# Design review: a minibinder against a Bacillus DUF3990 domain-containing protein

Target sequence: MIVYHGTSEHRAKKILTDKTIKHEIDRVHHLIEELKTTDGYTYVSNKFSVAAYFGNLTTIVEDKESPYYYVFEIDIDESELHPDWDETNPNINLQLDTSRSYENLTVQESFDLFHSASINRGLQLGIDVKRYMQLPSTSYTYKGDFHIRNYSIEIIRTGKEKKEFPIKEVLKKFSWNTL

Starting binder, 94 residues: VFFLSLFGGELLEESSVRIYEFLKKKYGEENAKELAKEMQEAIQRGDKEAIEEGAEVIKEAGEEDPELGEVISKAKSAEELVKKFLYYLRKAQR

Folding the sequences together gives this model.
Amino acid sequence: MIVYHGTSEHRAKKILTDKTIKHEIDRVHHLIEELKTTDGYTYVSNKFSVAAYFGNLTTIVEDKESPYYYVFEIDIDESELHPDWDETNPNINLQLDTSRSYENLTVQESFDLFHSASINRGLQLGIDVKRYMQLPSTSYTYKGDFHIRNYSIEIIRTGKEKKEFPIKEVLKKFSWNTL
Amino acid sequence: VFFLSLFGGELLEESSVRIYEFLKKKYGEENAKELAKEMQEAIQRGDKEAIEEGAEVIKEAGEEDPELGEVISKAKSAEELVKKFLYYLRKAQR
């Protein structure tokens, strides 16, 4: 199954150096303990555009002057995916519909409700992770090419709306880097 | 400006991060963490007065950033404002 992980340029460069996407990272030292993302998971989407939205967001949070964010394409057995359990916790997701149970949530239901799922192991570049894409962030400078920045913004906006941006349309302006 | 108009005018992940960055600059990181913790506890126990106090702290960010003030003003209540701020701040950290 193909899923996507969007992240900041800073984190992406560490991934490329380490040859792995680590499931245990120090992502939360800048924010409060009570709002921490549960450690031991890498979060993914089945929609490229949703991954792009969070890739740009992570860049803004950690490296707001970075001109780029990154999306990694992951090819993983569906049996290794888990629901996005943080989204089912009413103490974490304060907008959660508490009138239903999430105890037996499936991965497909997790993608349908929250547009995300999780992976609880490291992902090896060249094995689990086949390729990545570098895209202009919202911090991309005005000096060069507003066209490519605006196209990336449309991908990001589509992901904000939880809608799919077809990969064929992404490839009109951007290219994969094979691992 | 352009950054906020790209994502629309609602309180979401990006605006919640900017509110929190304002609180860190104004009060220091430890106090900003304590303020957010107190807001979460106020929501959990249903303390309406503490929720109102939390909303006023969030609104301080809008006094110094008019575009952020516009986003903040669209919340329909103090409770909605605090709930959205905390939820989207958490989502921005993934």

The site combines a helical face (target Y53, F54, L57, I60 and V61, with K160 nearby), loops carrying target L31, I32, L35 and N91 through Q95, and the acidic target pair D84 and E87. The binder meets it with its N-terminal loop, helices 1, 2 and 5, and its last residue. All structures and binding outcomes here are computed, not measured.

## 1. E13L/A36V/R90L/R94D

Against the starting design, this variant loses on predicted affinity. In the start, binder E13 hydrogen-bonds to target Y53, A36 touches target I32, R90 lies against target L35 and I92, and R94 forms salt bridges with target D84 and E87. The variant cannot be placed reliably, but an aspartate facing two acids is a plausible liability.

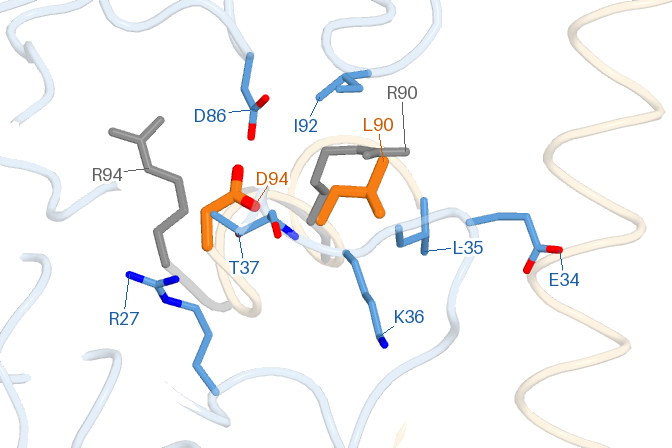
R94D and R90L laid onto the earlier pose near target R27, L35, T37 and I92, with old side chains gray, new ones orange and target residues blue. Only one of the repeated predictions is pictured each time, with dashes for its possible hydrogen bonds; a bond that most other predictions lack is treated as absent in the text.

## 2. E13V/K83Y

With E13V/K83Y, the binder is predicted to bind less avidly than the start. Valine in helix 1 cannot make glutamate's hydrogen bond to target Y53, and tyrosine puts a ring where binder K83, in helix 5, meets target L94. Either could matter, and the new contacts are uncertain.

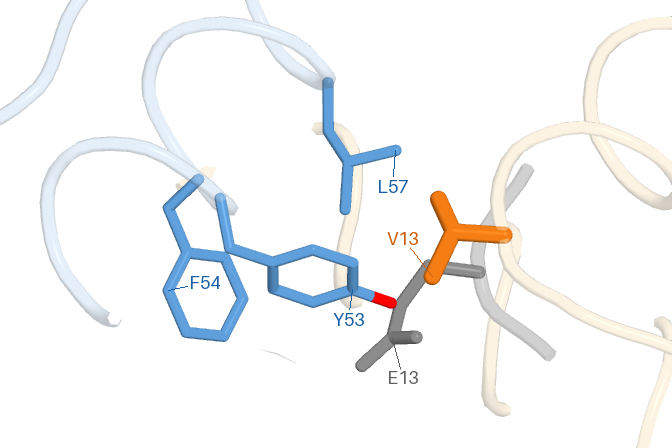
E13V with target Y53, F54 and L57.

## 3. Q40H/K84F/Y88H/A92M

Modelled binding after these mutations moves downward from the start. Binder Q40, in helix 2, originally bonds to the backbone of target N91. In helix 5, K84 and Y88 graze target Q95, and A92 sits against target L57. Histidine may lack the reach at 40, or methionine may crowd position 92, but no dependable pose settles it.

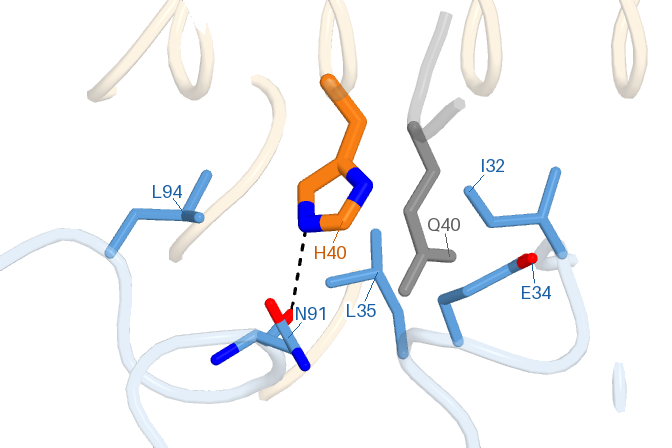
Q40H with target E34, N91 and L94.

## 4. E14R/R90P/A92L/Q93F

This variant trails the start on predicted affinity, and its placement is unclear. It alters the binder residues touching target I60 (E14), L35 and I92 (R90), and L57 (A92). Phenylalanine cannot replace the hydrogen bond from binder Q93 to the target L35 backbone, and proline probably distorts helix 5.

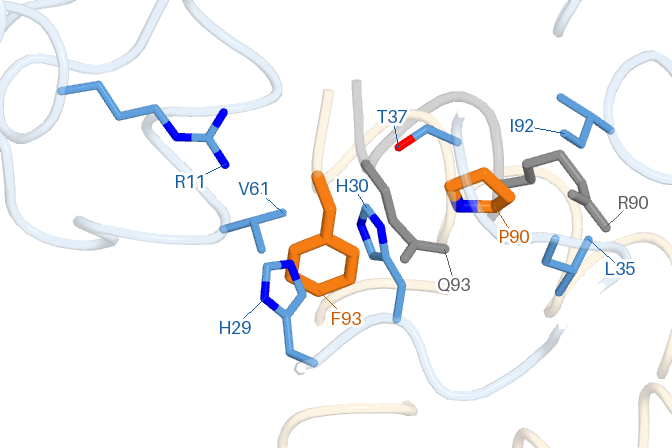
Q93F and R90P with target H30, L35, T37 and I92.

## 5. E13W/K83Y/R90F/R94N

With these mutations, the binder is expected to hold the target less tightly than the start does. Aromatic rings replace flexible, charged side chains beside target Y53, L94 and I92, while binder N94 has no charge to offer target D84 and E87. Lost polar pairing is a reasonable suspect, though the bound geometry is unresolved.

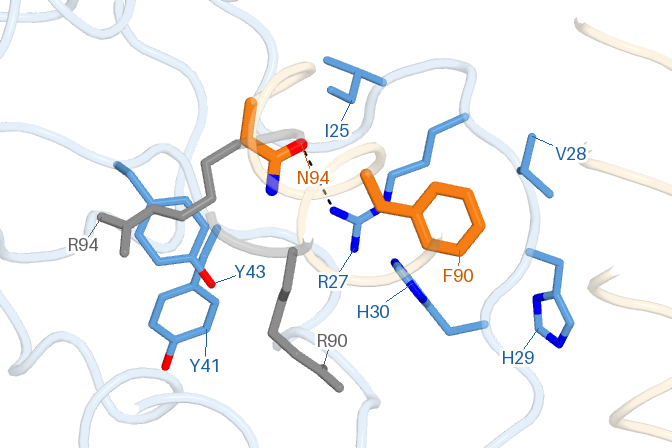
R94N and R90F with target R27, H30, Y41 and Y43.

## 6. K33T/Y87G

Computed binding after K33T/Y87G falls below the start, with no trustworthy pose. Beforehand, binder K33 touches target I32, and Y87 hydrogen-bonds to target E87 while resting on target N93 and Q95. Glycine offers that loop no side chain and may loosen helix 5, but threonine in helix 2 could contribute too.

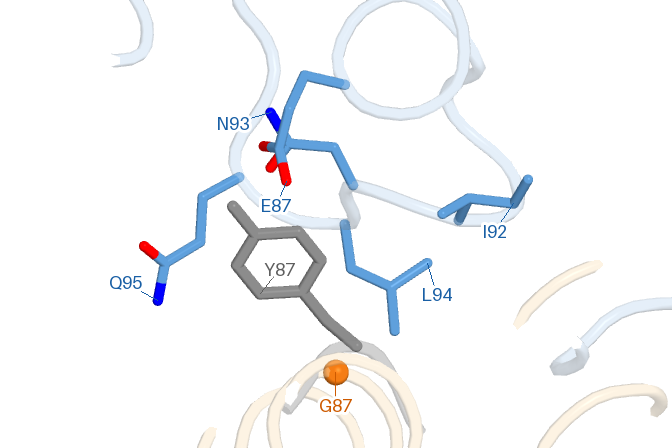
Y87G with target E87, N93 and Q95.

## 7. Q40K/Y87N

Against the start, Q40K/Y87N wins on predicted affinity. Binder K40 keeps the bond to the target N91 backbone, adds one to the target E34 backbone and touches target L94. Binder N87 trades tyrosine's bond to target E87 for bonds to target N93 and Q95. Elsewhere, binder Q44 gains a bond to target N91, and the R94 backbone one to target R27.

Both new side chains seem suited to the loops' exposed polar groups, though their contributions cannot be separated. This becomes the best design so far.

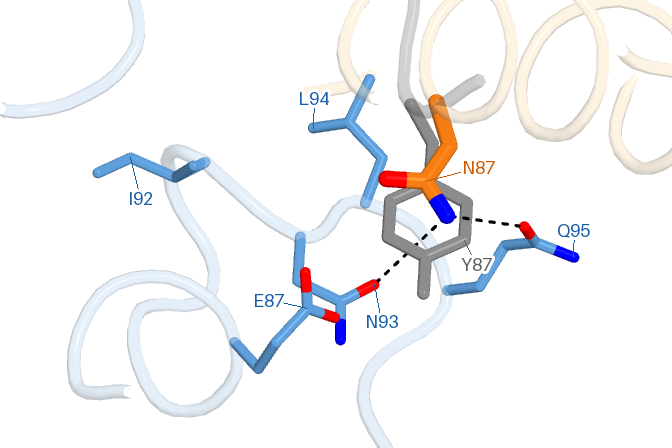
Y87N with target E87, N93 and Q95.

## 8. F2E/R90H

With F2E/R90H, the binder is expected to bind far less avidly than the best design so far. In that design, binder F2 has no stable partner, whereas R90 touches target L35, pairs with target E87 and bonds to the target I92 backbone. Shorter, mostly neutral histidine is unlikely to do all this, although its position is undetermined.

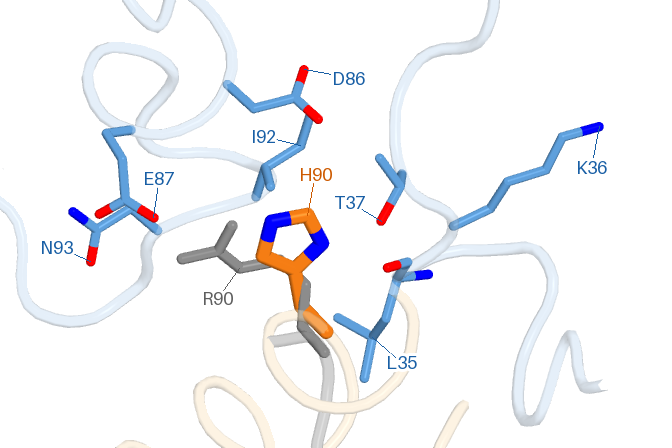
R90H with target L35, E87 and I92.

## 9. Y88N/R90H

Modelled binding after Y88N/R90H drops far below the best design so far, again without a reliable pose. Binder Y88 only brushes target Q95 beforehand. Two large losses sharing R90H point toward the arginine's contacts, without isolating them.

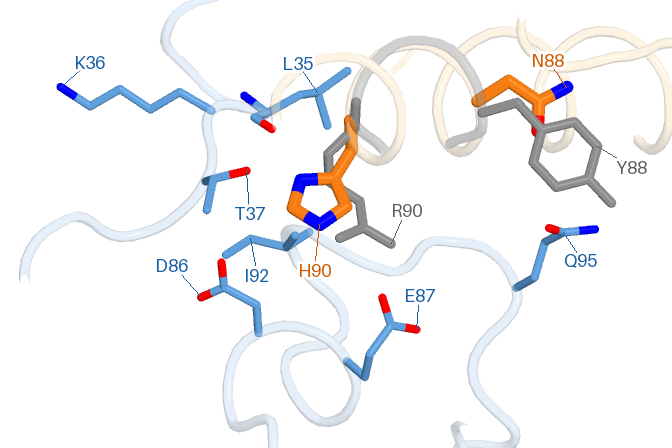
R90H and Y88N with target L35, E87, I92 and Q95.

## 10. E13F/R90E

Against the best design so far, E13F/R90E loses heavily on predicted affinity. Phenylalanine cannot keep the hydrogen bond to target Y53, and glutamate reverses the charge that pairs with target E87. Repulsion is plausible, but the complex is too uncertain to show it.

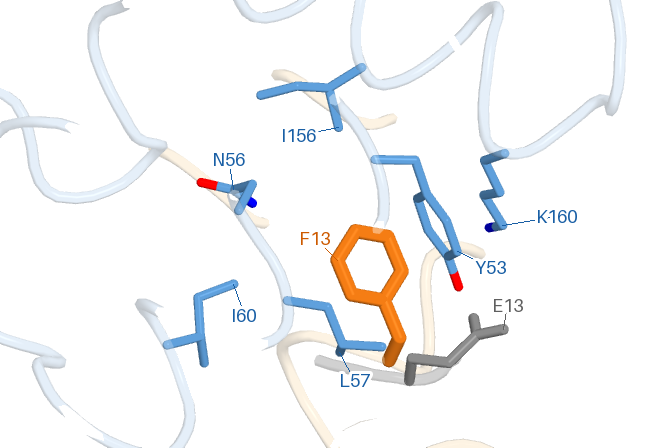
E13F with target Y53, L57 and K160.

## 11. V1M/Y20F/E21A/K37A

With these mutations, the binder is expected to bind more avidly than the best design so far. In helix 1, F20 touches target I32 where tyrosine touches both L31 and I32. In helix 2, A37 keeps lysine's contact with target E34. Binder positions 1 and 21 have no lasting partner before or after. The contacts do not explain the gain. All four mutations carry forward.

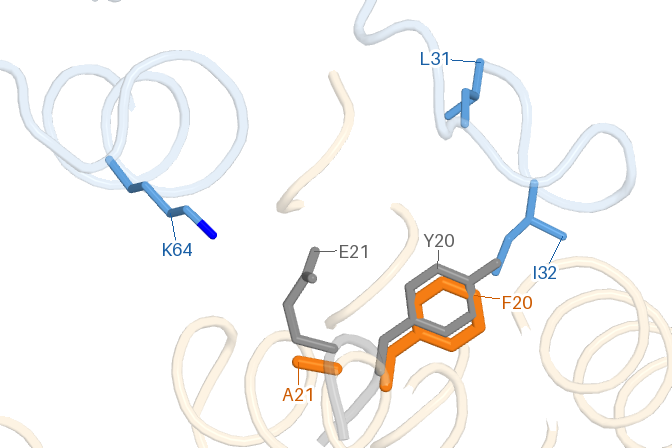
Y20F and E21A with target L31, I32 and K64.

## 12. E13L/R94W

Computed binding after E13L/R94W falls steeply from the best design so far. Leucine cannot bond to target Y53 as glutamate does, and tryptophan cannot form arginine's salt bridges with target D84 and E87. No clear pose emerges, but hydrophobic bulk appears a poor substitute for these polar contacts.

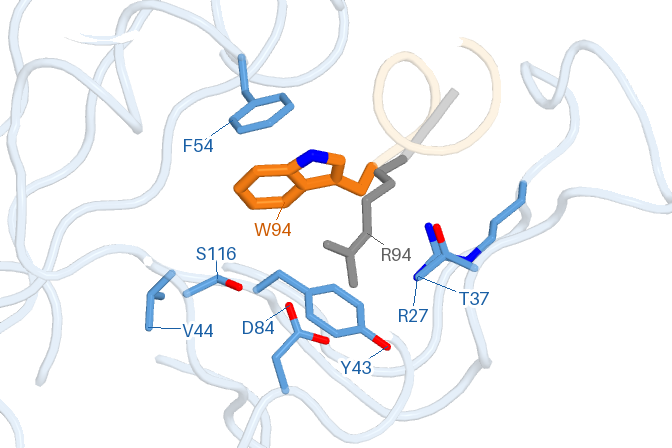
R94W with target R27, Y43 and D84.

## 13. L12D/A21E

Against the best design so far, L12D/A21E comes out ahead on predicted affinity. In the loop before helix 1, binder L12 merely rests against target K160, whereas D12 forms a salt bridge with it. The restored binder E21 grazes target K64. Binder M1 gains contact with target I60 and K64, and the F2 backbone bonds to target T138, while K40 loses its packing against target E34.

Charge pairing is a likely contributor, though not tested alone. Both mutations are kept.

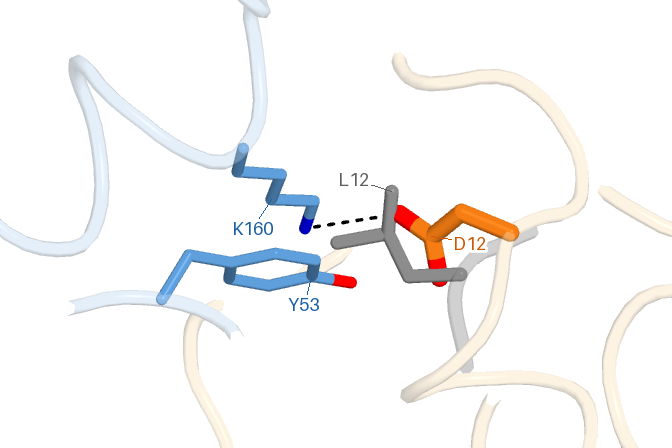
L12D with target Y53 and K160.

## 14. F2L/A37K/I43V/A75L

With these mutations, the binder is predicted to bind about as well as the best design so far. Binder L2 loses phenylalanine's packing against target T138 and S139 but keeps the backbone hydrogen bond, which needs no ring. Binder position 37 still meets target E34, 43 still skims target L94, and 75 has no regular partner. A bond gained from the binder E14 backbone to target Y53 may offset one lost between N87 and target Q95. The trial 13 design stays.

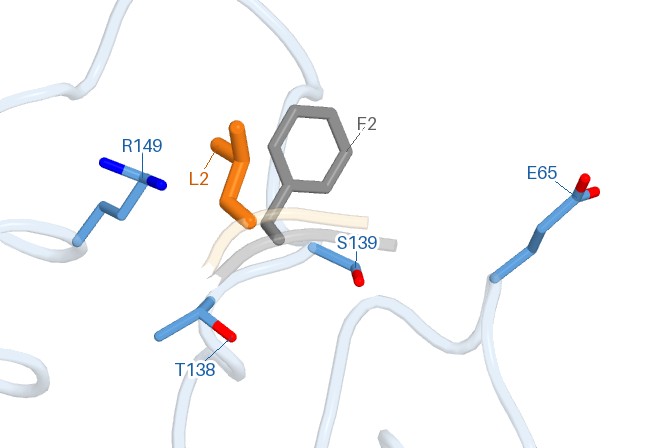
F2L with target T138 and S139.

## 15. K33F/R90W

Modelled binding after K33F/R90W moves sharply downward from the best design so far. Binder F33 extends lysine's contact with target L31 to H30 and I32. Binder W90 spreads across target L35, D86, E87, I92 and N93, but lacks arginine's salt bridge and its bond to the target backbone. Binder K91 swaps target F54 for a salt bridge with target E87, and N87 loses its bond to target Q95. Broader packing apparently cannot repay the lost polar contacts.

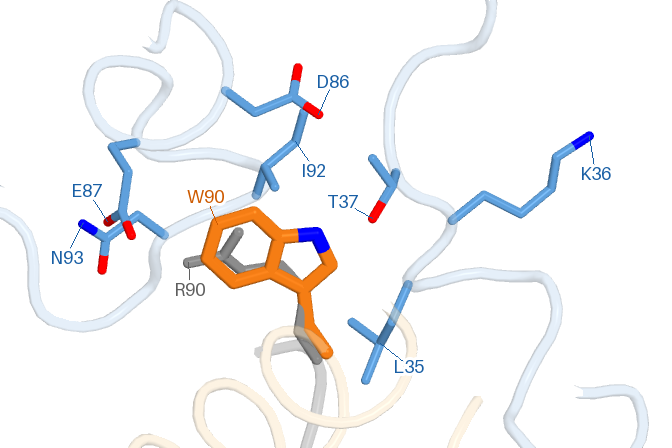
R90W with target L35, D86, E87, I92 and N93.

## 16. D12W/E14W

D12W/E14W falls far behind the best design so far on predicted affinity. Both binder acids originally pair with target K160, whereas W12 finds no consistent partner and W14 scarcely reaches target I60. The binder shifts, losing the M1 contacts and the F2 backbone bond, while its E13 takes up target K160. Lost charge pairing and added bulk could both be responsible.

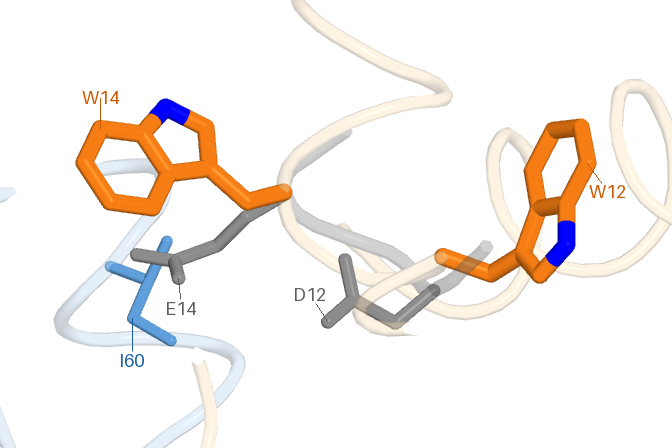
E14W and D12W near target I60, with the old binder laid onto the new pose.

## 17. Y88L/R94H

With Y88L/R94H, the binder is predicted to bind less avidly than the best design so far. Binder H94 retains contact with target T37 and Y43 and a backbone bond to target R27, but loses the bond to target R11 and the salt bridges to target D84 and E87. This suggests that the charge matters. However, binder L88 also has less contact with target Q95, E14 loses its pairing with target K160, and F20 leaves target L31.

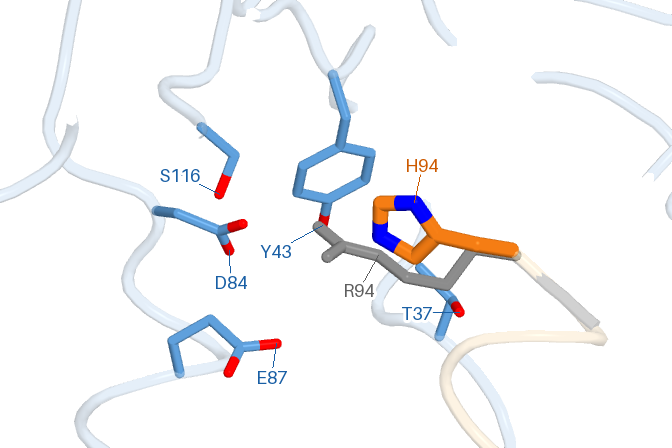
R94H with target T37, Y43, D84 and E87.

## The best design overall

The trial 13 design ranks highest, with predicted binding far better than the start. It differs from the start by V1M/L12D/Y20F/K37A/Q40K/Y87N, and its interface is modelled with confidence.

Final sequence: MFFLSLFGGELDEESSVRIFEFLKKKYGEENAKELAAEMKEAIQRGDKEAIEEGAEVIKEAGEEDPELGEVISKAKSAEELVKKFLNYLRKAQR

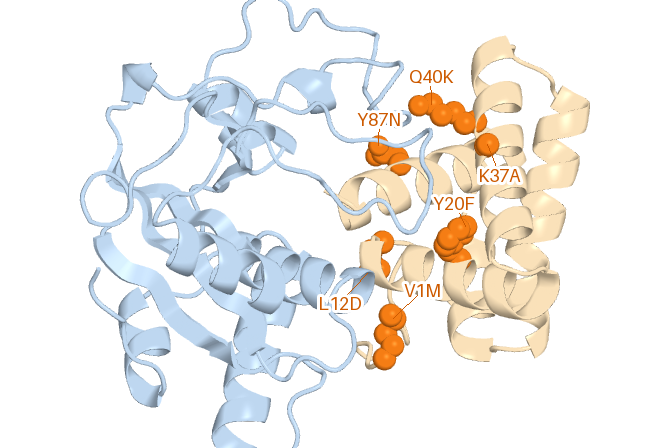
The whole final complex, with the target pale blue, the binder pale orange and side chains that differ from the start as orange spheres.

## What this target wants

The predictions favor charged and polar anchors around modest hydrophobic packing. Every trial combines mutations, so preferences at single positions remain inferences.

At the binder's C-terminal end, they favor arginine at 90, for target E87 and the I92 backbone, and at 94, for target D84 and E87. Around the start of helix 1, they favor acids: D12 and E14 for target K160, and E13 for target Y53. The target's loops suit hydrogen-bonding side chains, namely binder K40, N87 and Q93. Binder F3, V17, F20, A36, L86, L89 and A92 supply the nonpolar packing, while positions 2 and 37 appear more tolerant.

The predictions argue against aromatic or aliphatic replacements for the charged anchors, histidine or acids at binder 90 and 94, and glycine or proline in helix 5. A larger side chain that touches more of this target is not expected to help if it costs a salt bridge.